A minibinder against the endoribonuclease YbeY

The target was YbeY, a bacterial endoribonuclease involved in ribosomal RNA maturation. The site spanned several strands, an adjacent helix and a long loop, a surface that mixed aromatic and aliphatic side chains with charged ones.

Target sequence: MIKECELFHMLQKISFQIICKNKKYPSEKEMKQWIKAAFPPKKSMQLNVRLVTPKEIQNLNRIYRGKNKTTDILSFPFQTPKTLKSNFKGDIVLCPTEVNFAAKKQKKNLKAHWAHLLVHGTLHLLDFEHDTVDGARKMMSHEIKILNSFGIPNPY

Starting binder, 89 residues: MSEKIKKFEEEGLSLTIDVERQSLTLKTKKGNEYKQGPWLSEEQAGNSKASVKRMIKTAKALPPEDKKEVLEFLKKLLKEVKLSEDENS

Predicted structure:
Amino acid sequence: MIKECELFHMLQKISFQIICKNKKYPSEKEMKQWIKAAFPPKKSMQLNVRLVTPKEIQNLNRIYRGKNKTTDILSFPFQTPKTLKSNFKGDIVLCPTEVNFAAKKQKKNLKAHWAHLLVHGTLHLLDFEHDTVDGARKMMSHEIKILNSFGIPNPY
Amino acid sequence: MSEKIKKFEEEGLSLTIDVERQSLTLKTKKGNEYKQGPWLSEEQAGNSKASVKRMIKTAKALPPEDKKEVLEFLKKLLKEVKLSEDENS
């Protein structure tokens, strides 16, 4: 059951950096809709979404994850002192070429796959704020509820 | 080899730009440390003006106890970086 979301649009900001040359990705309006659905209600939240080339995401994957290969998404929490919290939560970096390839290979609807990745990446980014996160099971259940509210079937 | 780390300091505040990691680190007078990265392409991370502008946007979302001093520092730094560019052109 999806809880009714109270609308807090004015306190929730998502910025975009579109660096990639691949133009096949959902509109900013669609991406904002999915990301904001993952935000806690009545809480100020800001994050940045960057769409990058395969070369850039491979380089970031190497530098930050030790894996010299491309990937579809990376999340980078904004790092603050442990006793302080910021409304800016960090950056989500996606490579549209890799996301689209994975969706096609898995025979998934393109927008559904994008929505899943953005919701997942957002929840991962937000987990860094909560010291008492109850593991991956709660996060997966929350993802499914959010996606179902958009008519997107369970991706698992 | 070359300078991949750029650091700006004033009165106990500092901004460090790590060009290779595309990251920004801010230290406040109280010793609080904030790190954003990666947020720019490698080319843009070498651009001090672009990096300071980005950090100003992030600083608007900082906790109240650090927000004012950080914004004052970064806005002053942005002005100084703009003046340096004008003198070189």
């Amino acid at each position: 059951m999806i809880k009714e979301c109270e609308l807090f649009h004015m306190l929730q900001k998502i910025s975009f950096q579109i660096i990639c040359k691949n133009k096949k990705y959902p509109s900013e309006k669609e991406m904002k809709q999915w990301i904001k659905a993952a935000f806690p209600p009545k809480k100020s939240m800001q994050l940045n979404v960057r769409l990058v080339t395969p070369k850039e995401i491979q380089n970031l994957n190497r530098i930050y994850r030790g894996k010299n290969k491309t990937t579809d998404i990376l999340s980078f929490p904004f790092q603050t002192p442990k006793t302080l919290k910021s409304n800016f939560k960090g950056d989500i970096v996606l490579c549209p070429t890799e996301v689209n390839f994975a969706a096609k290979k898995q025979k998934k609807n393109l927008k559904a796959h994008w929505a899943h990745l953005l919701v997942h990446g957002t929840l991962h980014l937000l987990d860094f704020e909560h010291d008492t996160v109850d593991g991956a099971r709660k996060m997966m259940s929350h993802e499914i509820k959010i996606l179902n509210s958009f008519g997107i079937p369970n991706p698992y | 080899m070359s300078e991949k780390i750029k650091k700006f300091e004033e009165e106990g505040l500092s901004l460090t730009i790590d060009v290779e990691r595309q990251s920004l680190t801010l230290k406040t007078k109280k010793g609080n440390e904030y790190k954003q990265g990666p947020w720019l392409s490698e080319e843009q991370a070498g651009n001090s003006k672009a990096s300071v502008k980005r950090m100003i946007k992030t600083a608007k979302a900082l906790p109240p106890e650090d927000k004012k001093e950080v914004l004052e520092f970064l806005k002053k730094l942005l002005k100084e970086v703009k003046l340096s560019e004008d003198e070189n052109s």

In the starting model, the binder's fourth strand lay along the target loop, with a main-chain hydrogen bond between binder K35 and target Q79. The binder's second helix covered target F78 and F88, while its loops reached target L60, I63 and Y64. All structures and binding changes were computed predictions, with nothing measured in the lab.

1. The binder with G37F was predicted to match the parent sequence. This loop glycine had only grazed target Y64, F76 and D91, whereas phenylalanine rested against Y64, F76 and Q79. Neighbouring binder P38 lost its contact with Y64, so the gain may have been cancelled out. The mutation was not kept.

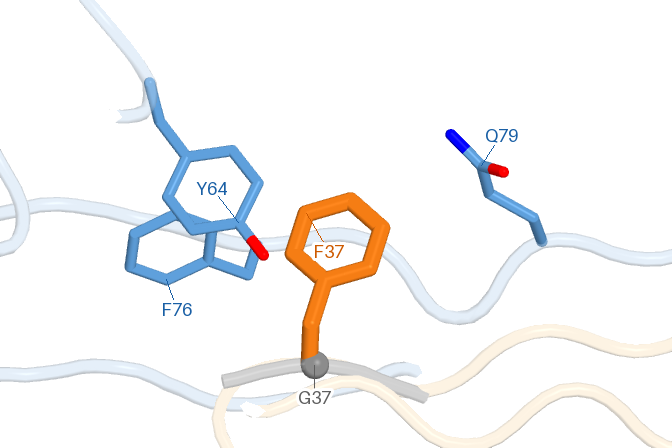
G37F beside target Y64, F76 and Q79, with the old residue in gray, the new one in orange and target residues in blue. The close-ups each come from a single predicted structure, whose polar contacts are dashed; the text goes by what most predictions agree on, which may be fewer bonds.

2. With Y34K installed, the design was predicted to be a far inferior binder. Tyrosine on the fourth strand had lain against target F78, T80 and P81, and the variant could not be placed reliably. A flexible, charged lysine was probably a poor partner for that largely nonpolar patch.

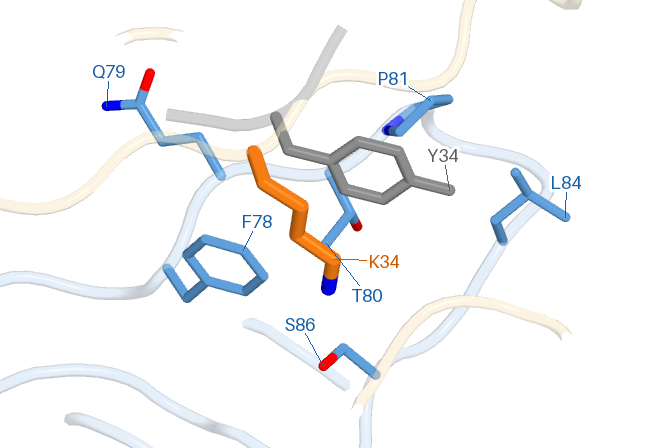
Y34K overlaid on the parent's pose, near target F78, T80 and P81.

3. Against the target, the E20G/P38F form was predicted to perform far worse than the parent sequence. Of these loop residues, E20 had merely brushed target I63, while P38 had nestled against L60, Y64 and F76. No dependable complex emerged. Adding glycine and removing proline could each have loosened a loop, but their effects were not separated.

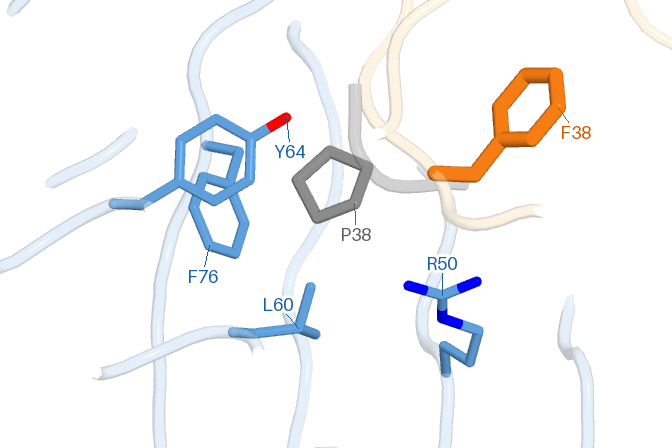
P38F overlaid on the parent's pose, among target R50, L60, Y64 and F76.

4. The binder with Y34L was predicted to underperform the parent sequence badly. Its position on the target was uncertain. Leucine kept the side chain nonpolar, which suggested that target F78, T80 and P81 needed something more of tyrosine, perhaps its flat ring or its reach.

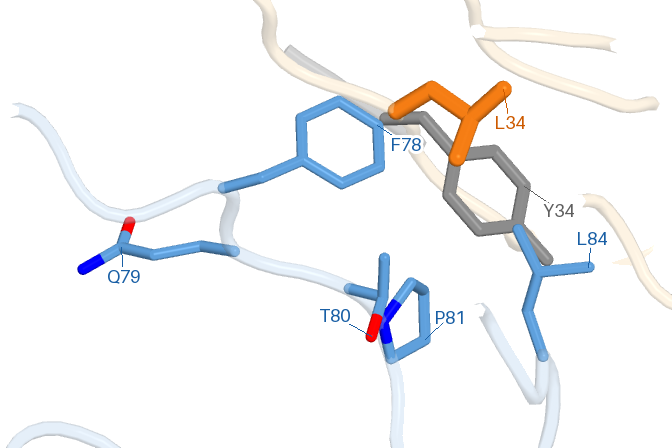
Y34L beside target F78, T80, P81 and L84.

5. With Y34W and K35R installed, the design was expected to be a much poorer binder. The original strand residues had contacted the target from F78 to P81, and the variant found no convincing placement. Tryptophan may have been too bulky, since arginine could in principle preserve the main-chain bond to Q79, but neither mutation was tested alone.

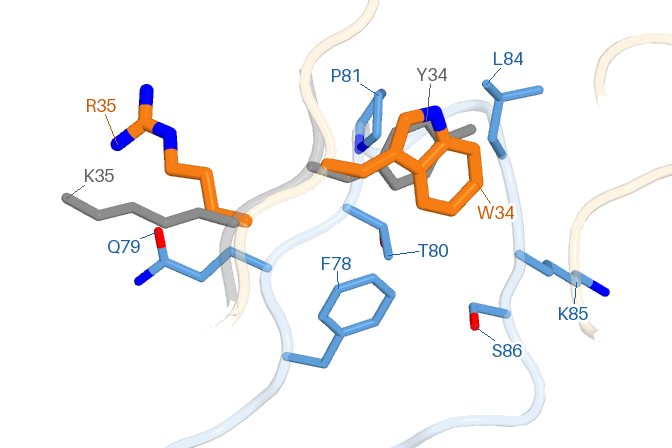
Y34W and K35R along target F78, Q79, T80 and P81.

6. The R21E/Q22I form performed far worse than the parent sequence in the prediction. Loop residue R21 had leaned on target I63 and Y64, its backbone bonding to Y64, and Q22 on the third strand had hydrogen-bonded to target E56. The new arrangement was uncertain. Isoleucine could not make that side-chain bond, and glutamate near E56 may have added repulsion.

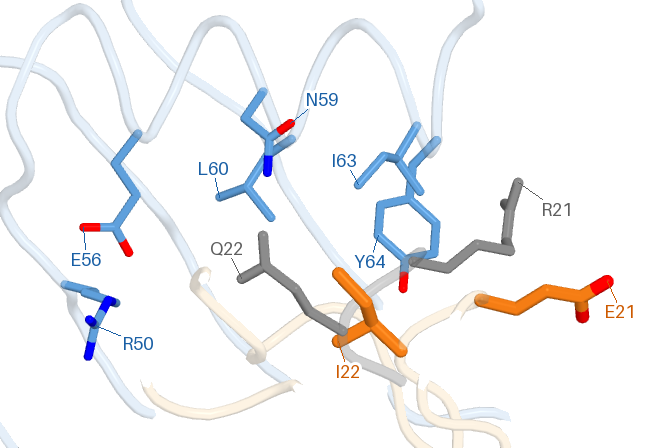
R21E and Q22I near target E56, I63 and Y64.

7. The binder with P38E and E65D was predicted to fall far short of the parent sequence. Both lay in loops, P38 against target L60, Y64 and F76, and E65 against target L84. No reliable complex was obtained. Putting a charge in the proline's nonpolar niche was a plausible cause, though the shorter aspartate could also have contributed.

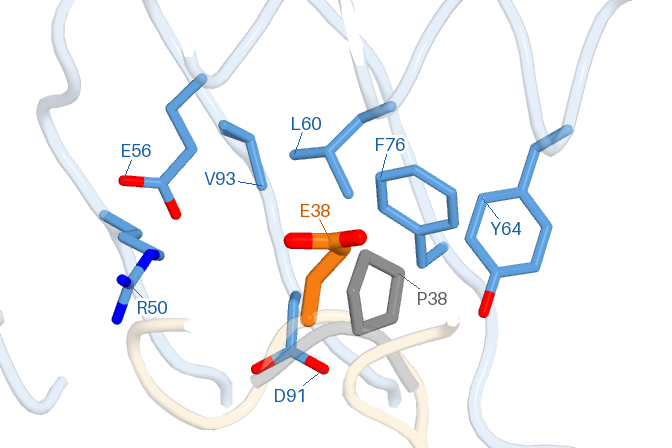
P38E among target R50, L60, Y64, F76 and D91.

8. With N32L installed, the design was computed to be a far weaker binder. Asparagine on the fourth strand had touched target P81 and L84, and the variant could not be positioned with confidence. Those nonpolar partners might have suited leucine, so the contacts did not explain the loss.

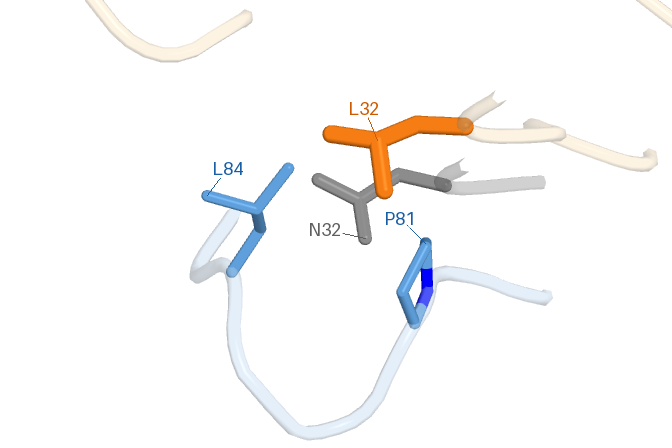
N32L next to target P81 and L84.

9. Against the target, the T58I form was predicted to perform better than the parent sequence. Both side chains reached from the second helix to target F78 and F88. Isoleucine kept threonine's branching without its hydroxyl, probably suiting those rings better. Binder R54 also gained a salt bridge to target D91. This variant became the parent sequence.

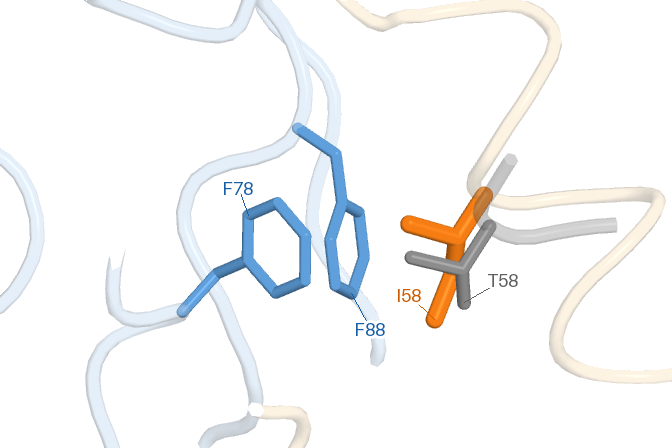
T58I beside target F78 and F88.

10. The binder with Q36M was predicted to underperform the parent sequence by a wide margin. In the new parent, this fourth-strand glutamine contacted target F78 and hydrogen-bonded to D91. Methionine retained only the F78 contact, suggesting that the polar amide mattered.

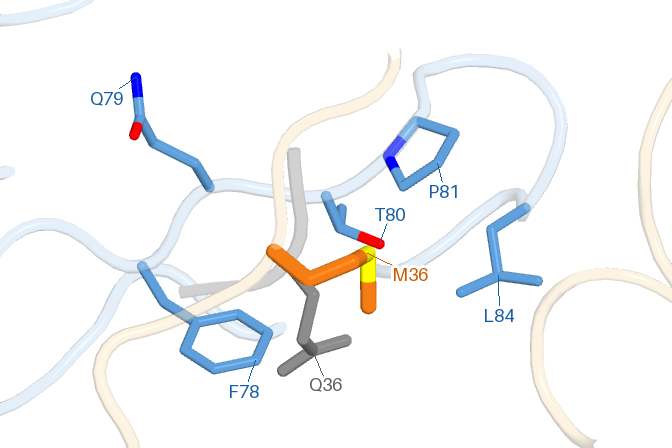
Q36M near target F78, Q79 and T80, with the parent overlaid on the variant's pose.

11. With P63V installed, the design was modelled as a far inferior binder. The loop proline had sat against target L84, which valine scarcely reached. Proline's restricted backbone may have held the loop in the shape needed to meet the target.

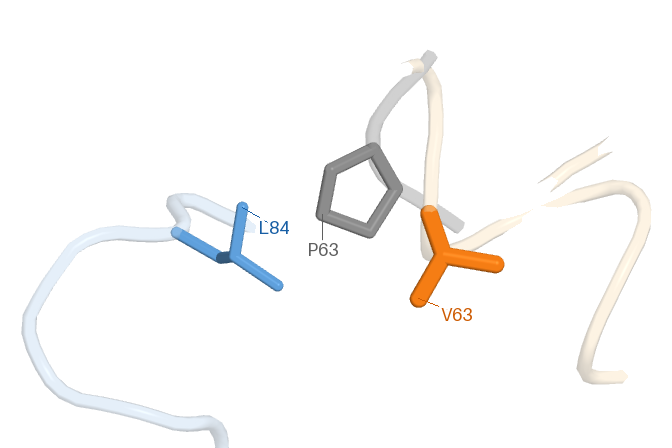
P63V near target L84, with the parent overlaid on the variant's pose.

12. The Y34I/L40S form was predicted to perform much worse than the parent sequence. Y34 had covered target F78, T80 and P81, whereas loop residue L40 had only skimmed Q17, R50 and E56. The variant had no trustworthy placement. Earlier results made the lost tyrosine the likelier cause, without excluding L40S.

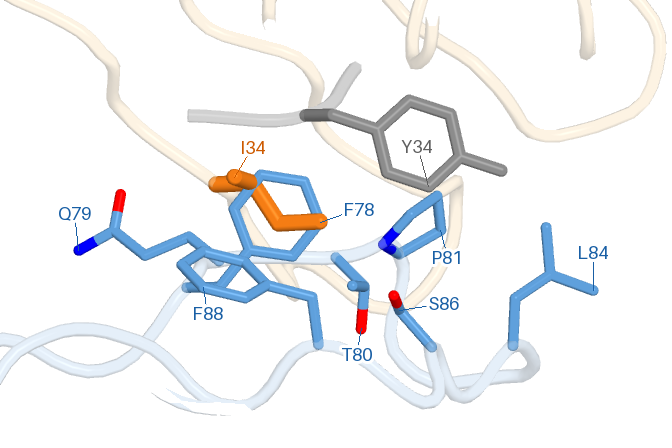
Y34I overlaid on the parent's pose, near target F78, T80, P81 and F88.

13. The binder with L62Y was predicted to trail far behind the parent sequence. Leucine, in the loop after the second helix, had contacted target F78. The larger, more polar tyrosine may have crowded that spot, though no reliable complex was available to show it.

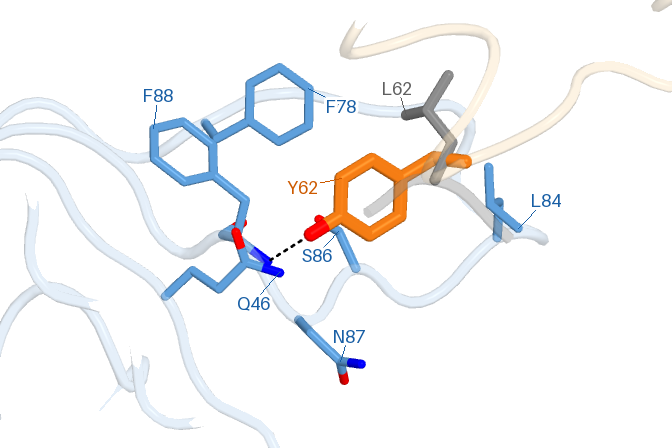
L62Y among target F78, L84, S86 and F88.

14. With W39T installed, the design was predicted to be a superior binder. This loop tryptophan had bonded to target Q17 and R50 through its backbone, while threonine hydrogen-bonded to D91. Binder Q36 also gained bonds to the backbone of target F76 and F78, so the smaller residue may have let the adjoining strand settle better. W39T was carried forward with T58I.

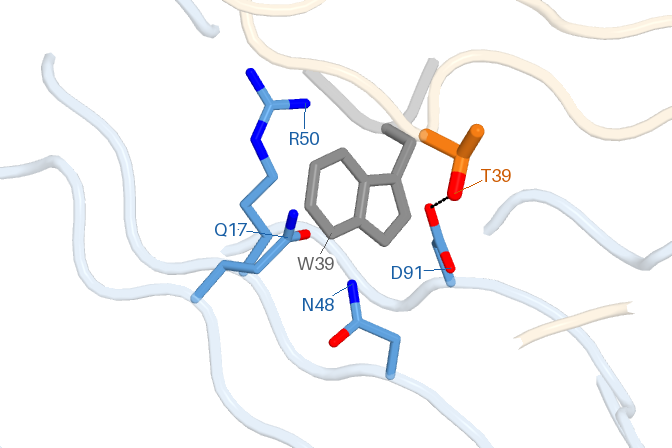
W39T near target Q17, N48, R50 and D91.

15. Against the target, the I58F form was expected to perform far worse than the parent sequence. Phenylalanine kept the contact with target F88 but lost F78. Binder Q36 lost its bonds to the target backbone, and binder A61 its main-chain bond to target N87. The ring probably shifted the interface, and new contacts from binder T39 and R54 to target Q17 did not compensate.

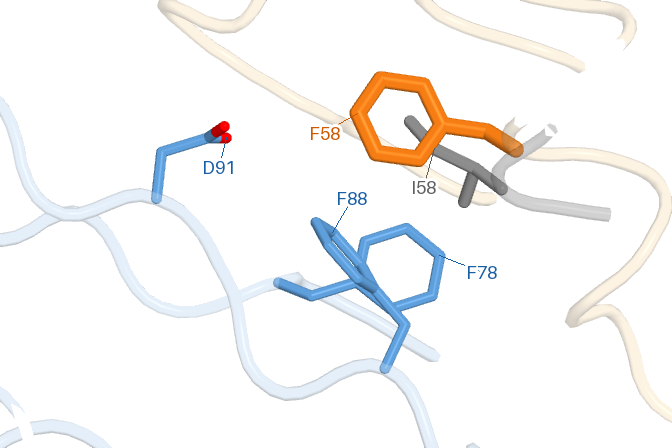
I58F beside target F78, F88 and D91.

16. The binder with T39A and K82V was predicted to outbind the parent sequence. Alanine traded threonine's bond to target D91 for a backbone bond to target R50. Binder E42 gained a backbone bond to target E56, although binder R54 came close to the similarly charged target R50. Position 82, on the third helix, had no consistent target contact before or after. That made T39A the likelier contributor, but an indirect effect of K82V remained possible. Both were kept.

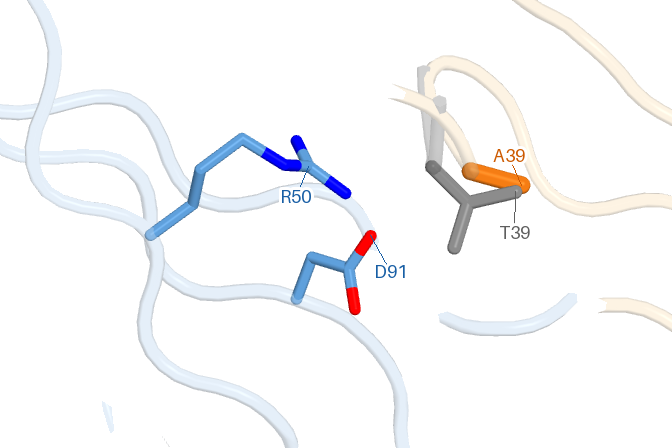
T39A near target R50 and D91.

17. With Q36F and A61S installed, the design was predicted to be a much weaker binder. Phenylalanine still touched target F78 but lost F88 and glutamine's bonds to the target backbone. On the second helix, A61 had bonded through its backbone to target S86 and N87 and fitted against N87 and F88; serine bonded to Q46 instead. Binder K35 also let go of target Q79, and binder R54 of target N48. Either mutation could have started this broad disruption.

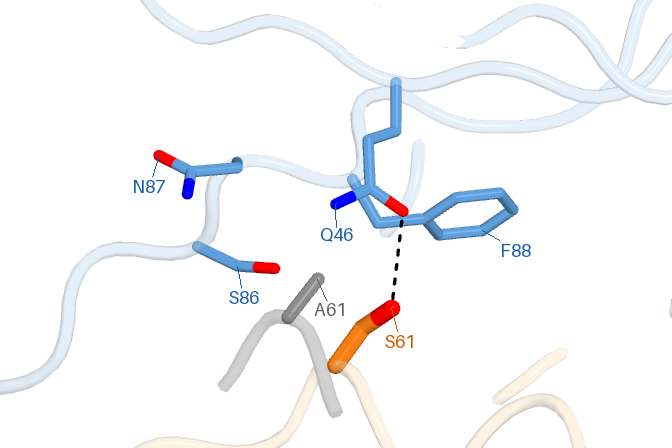
A61S among target Q46, S86, N87 and F88.

18. The Q44M form was predicted to perform on a par with the parent sequence. Glutamine on the first helix had hydrogen-bonded to target Q17, while methionine made no lasting contact, so that bond apparently contributed little. The parent was retained.

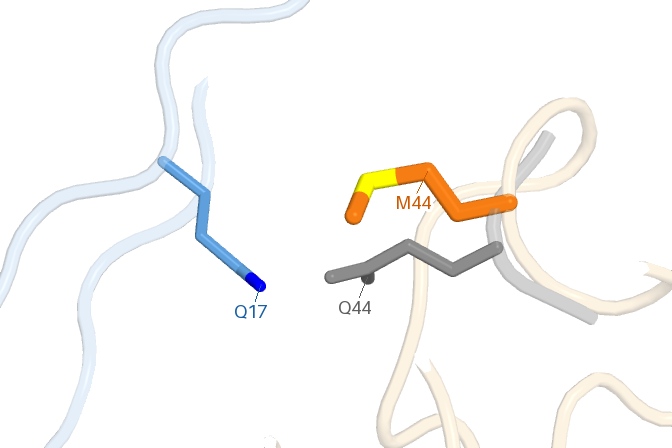
Q44M near target Q17.

The best design overall was variant 16, which differed from the start by W39A, T58I and K82V. It was predicted to bind far better than the starting binder, with a confidently modelled interface.

Final sequence: MSEKIKKFEEEGLSLTIDVERQSLTLKTKKGNEYKQGPALSEEQAGNSKASVKRMIKIAKALPPEDKKEVLEFLKKLLKEVVLSEDENS

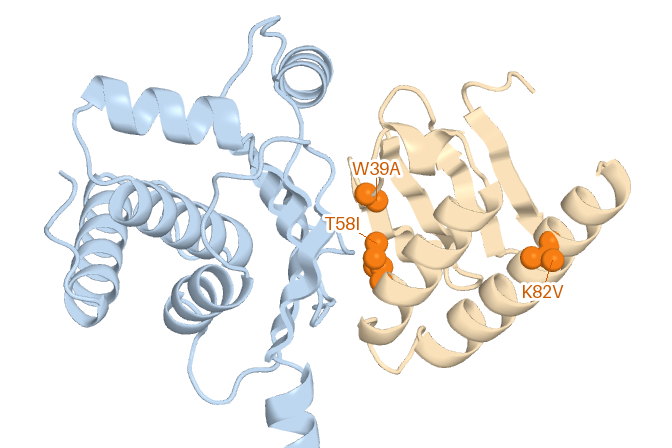
The final complex, with the target in pale blue, the binder in pale orange and the side chains changed by W39A, T58I and K82V as orange spheres.

The predictions favored a binder built around target F78, F88 and the loop between them. On the binder's fourth strand, that meant tyrosine at 34, main-chain pairing from 35 to target Q79, asparagine at 32, and glutamine at 36, whose amide could bond to the target backbone. Binder position 58 did best with medium-sized, nonpolar isoleucine, supported by L62 and P63. Position 39 favored a small residue, while 37 and 44 each tolerated the substitution tried. Binder R21, Q22, P38 and A61 also looked worth keeping, though they were changed only in double mutants. The predictions argued against replacing Y34, removing the amides at 32 and 36 or the interface prolines, and putting aromatic rings at 58 or 62, even though the target surface facing them was itself aromatic.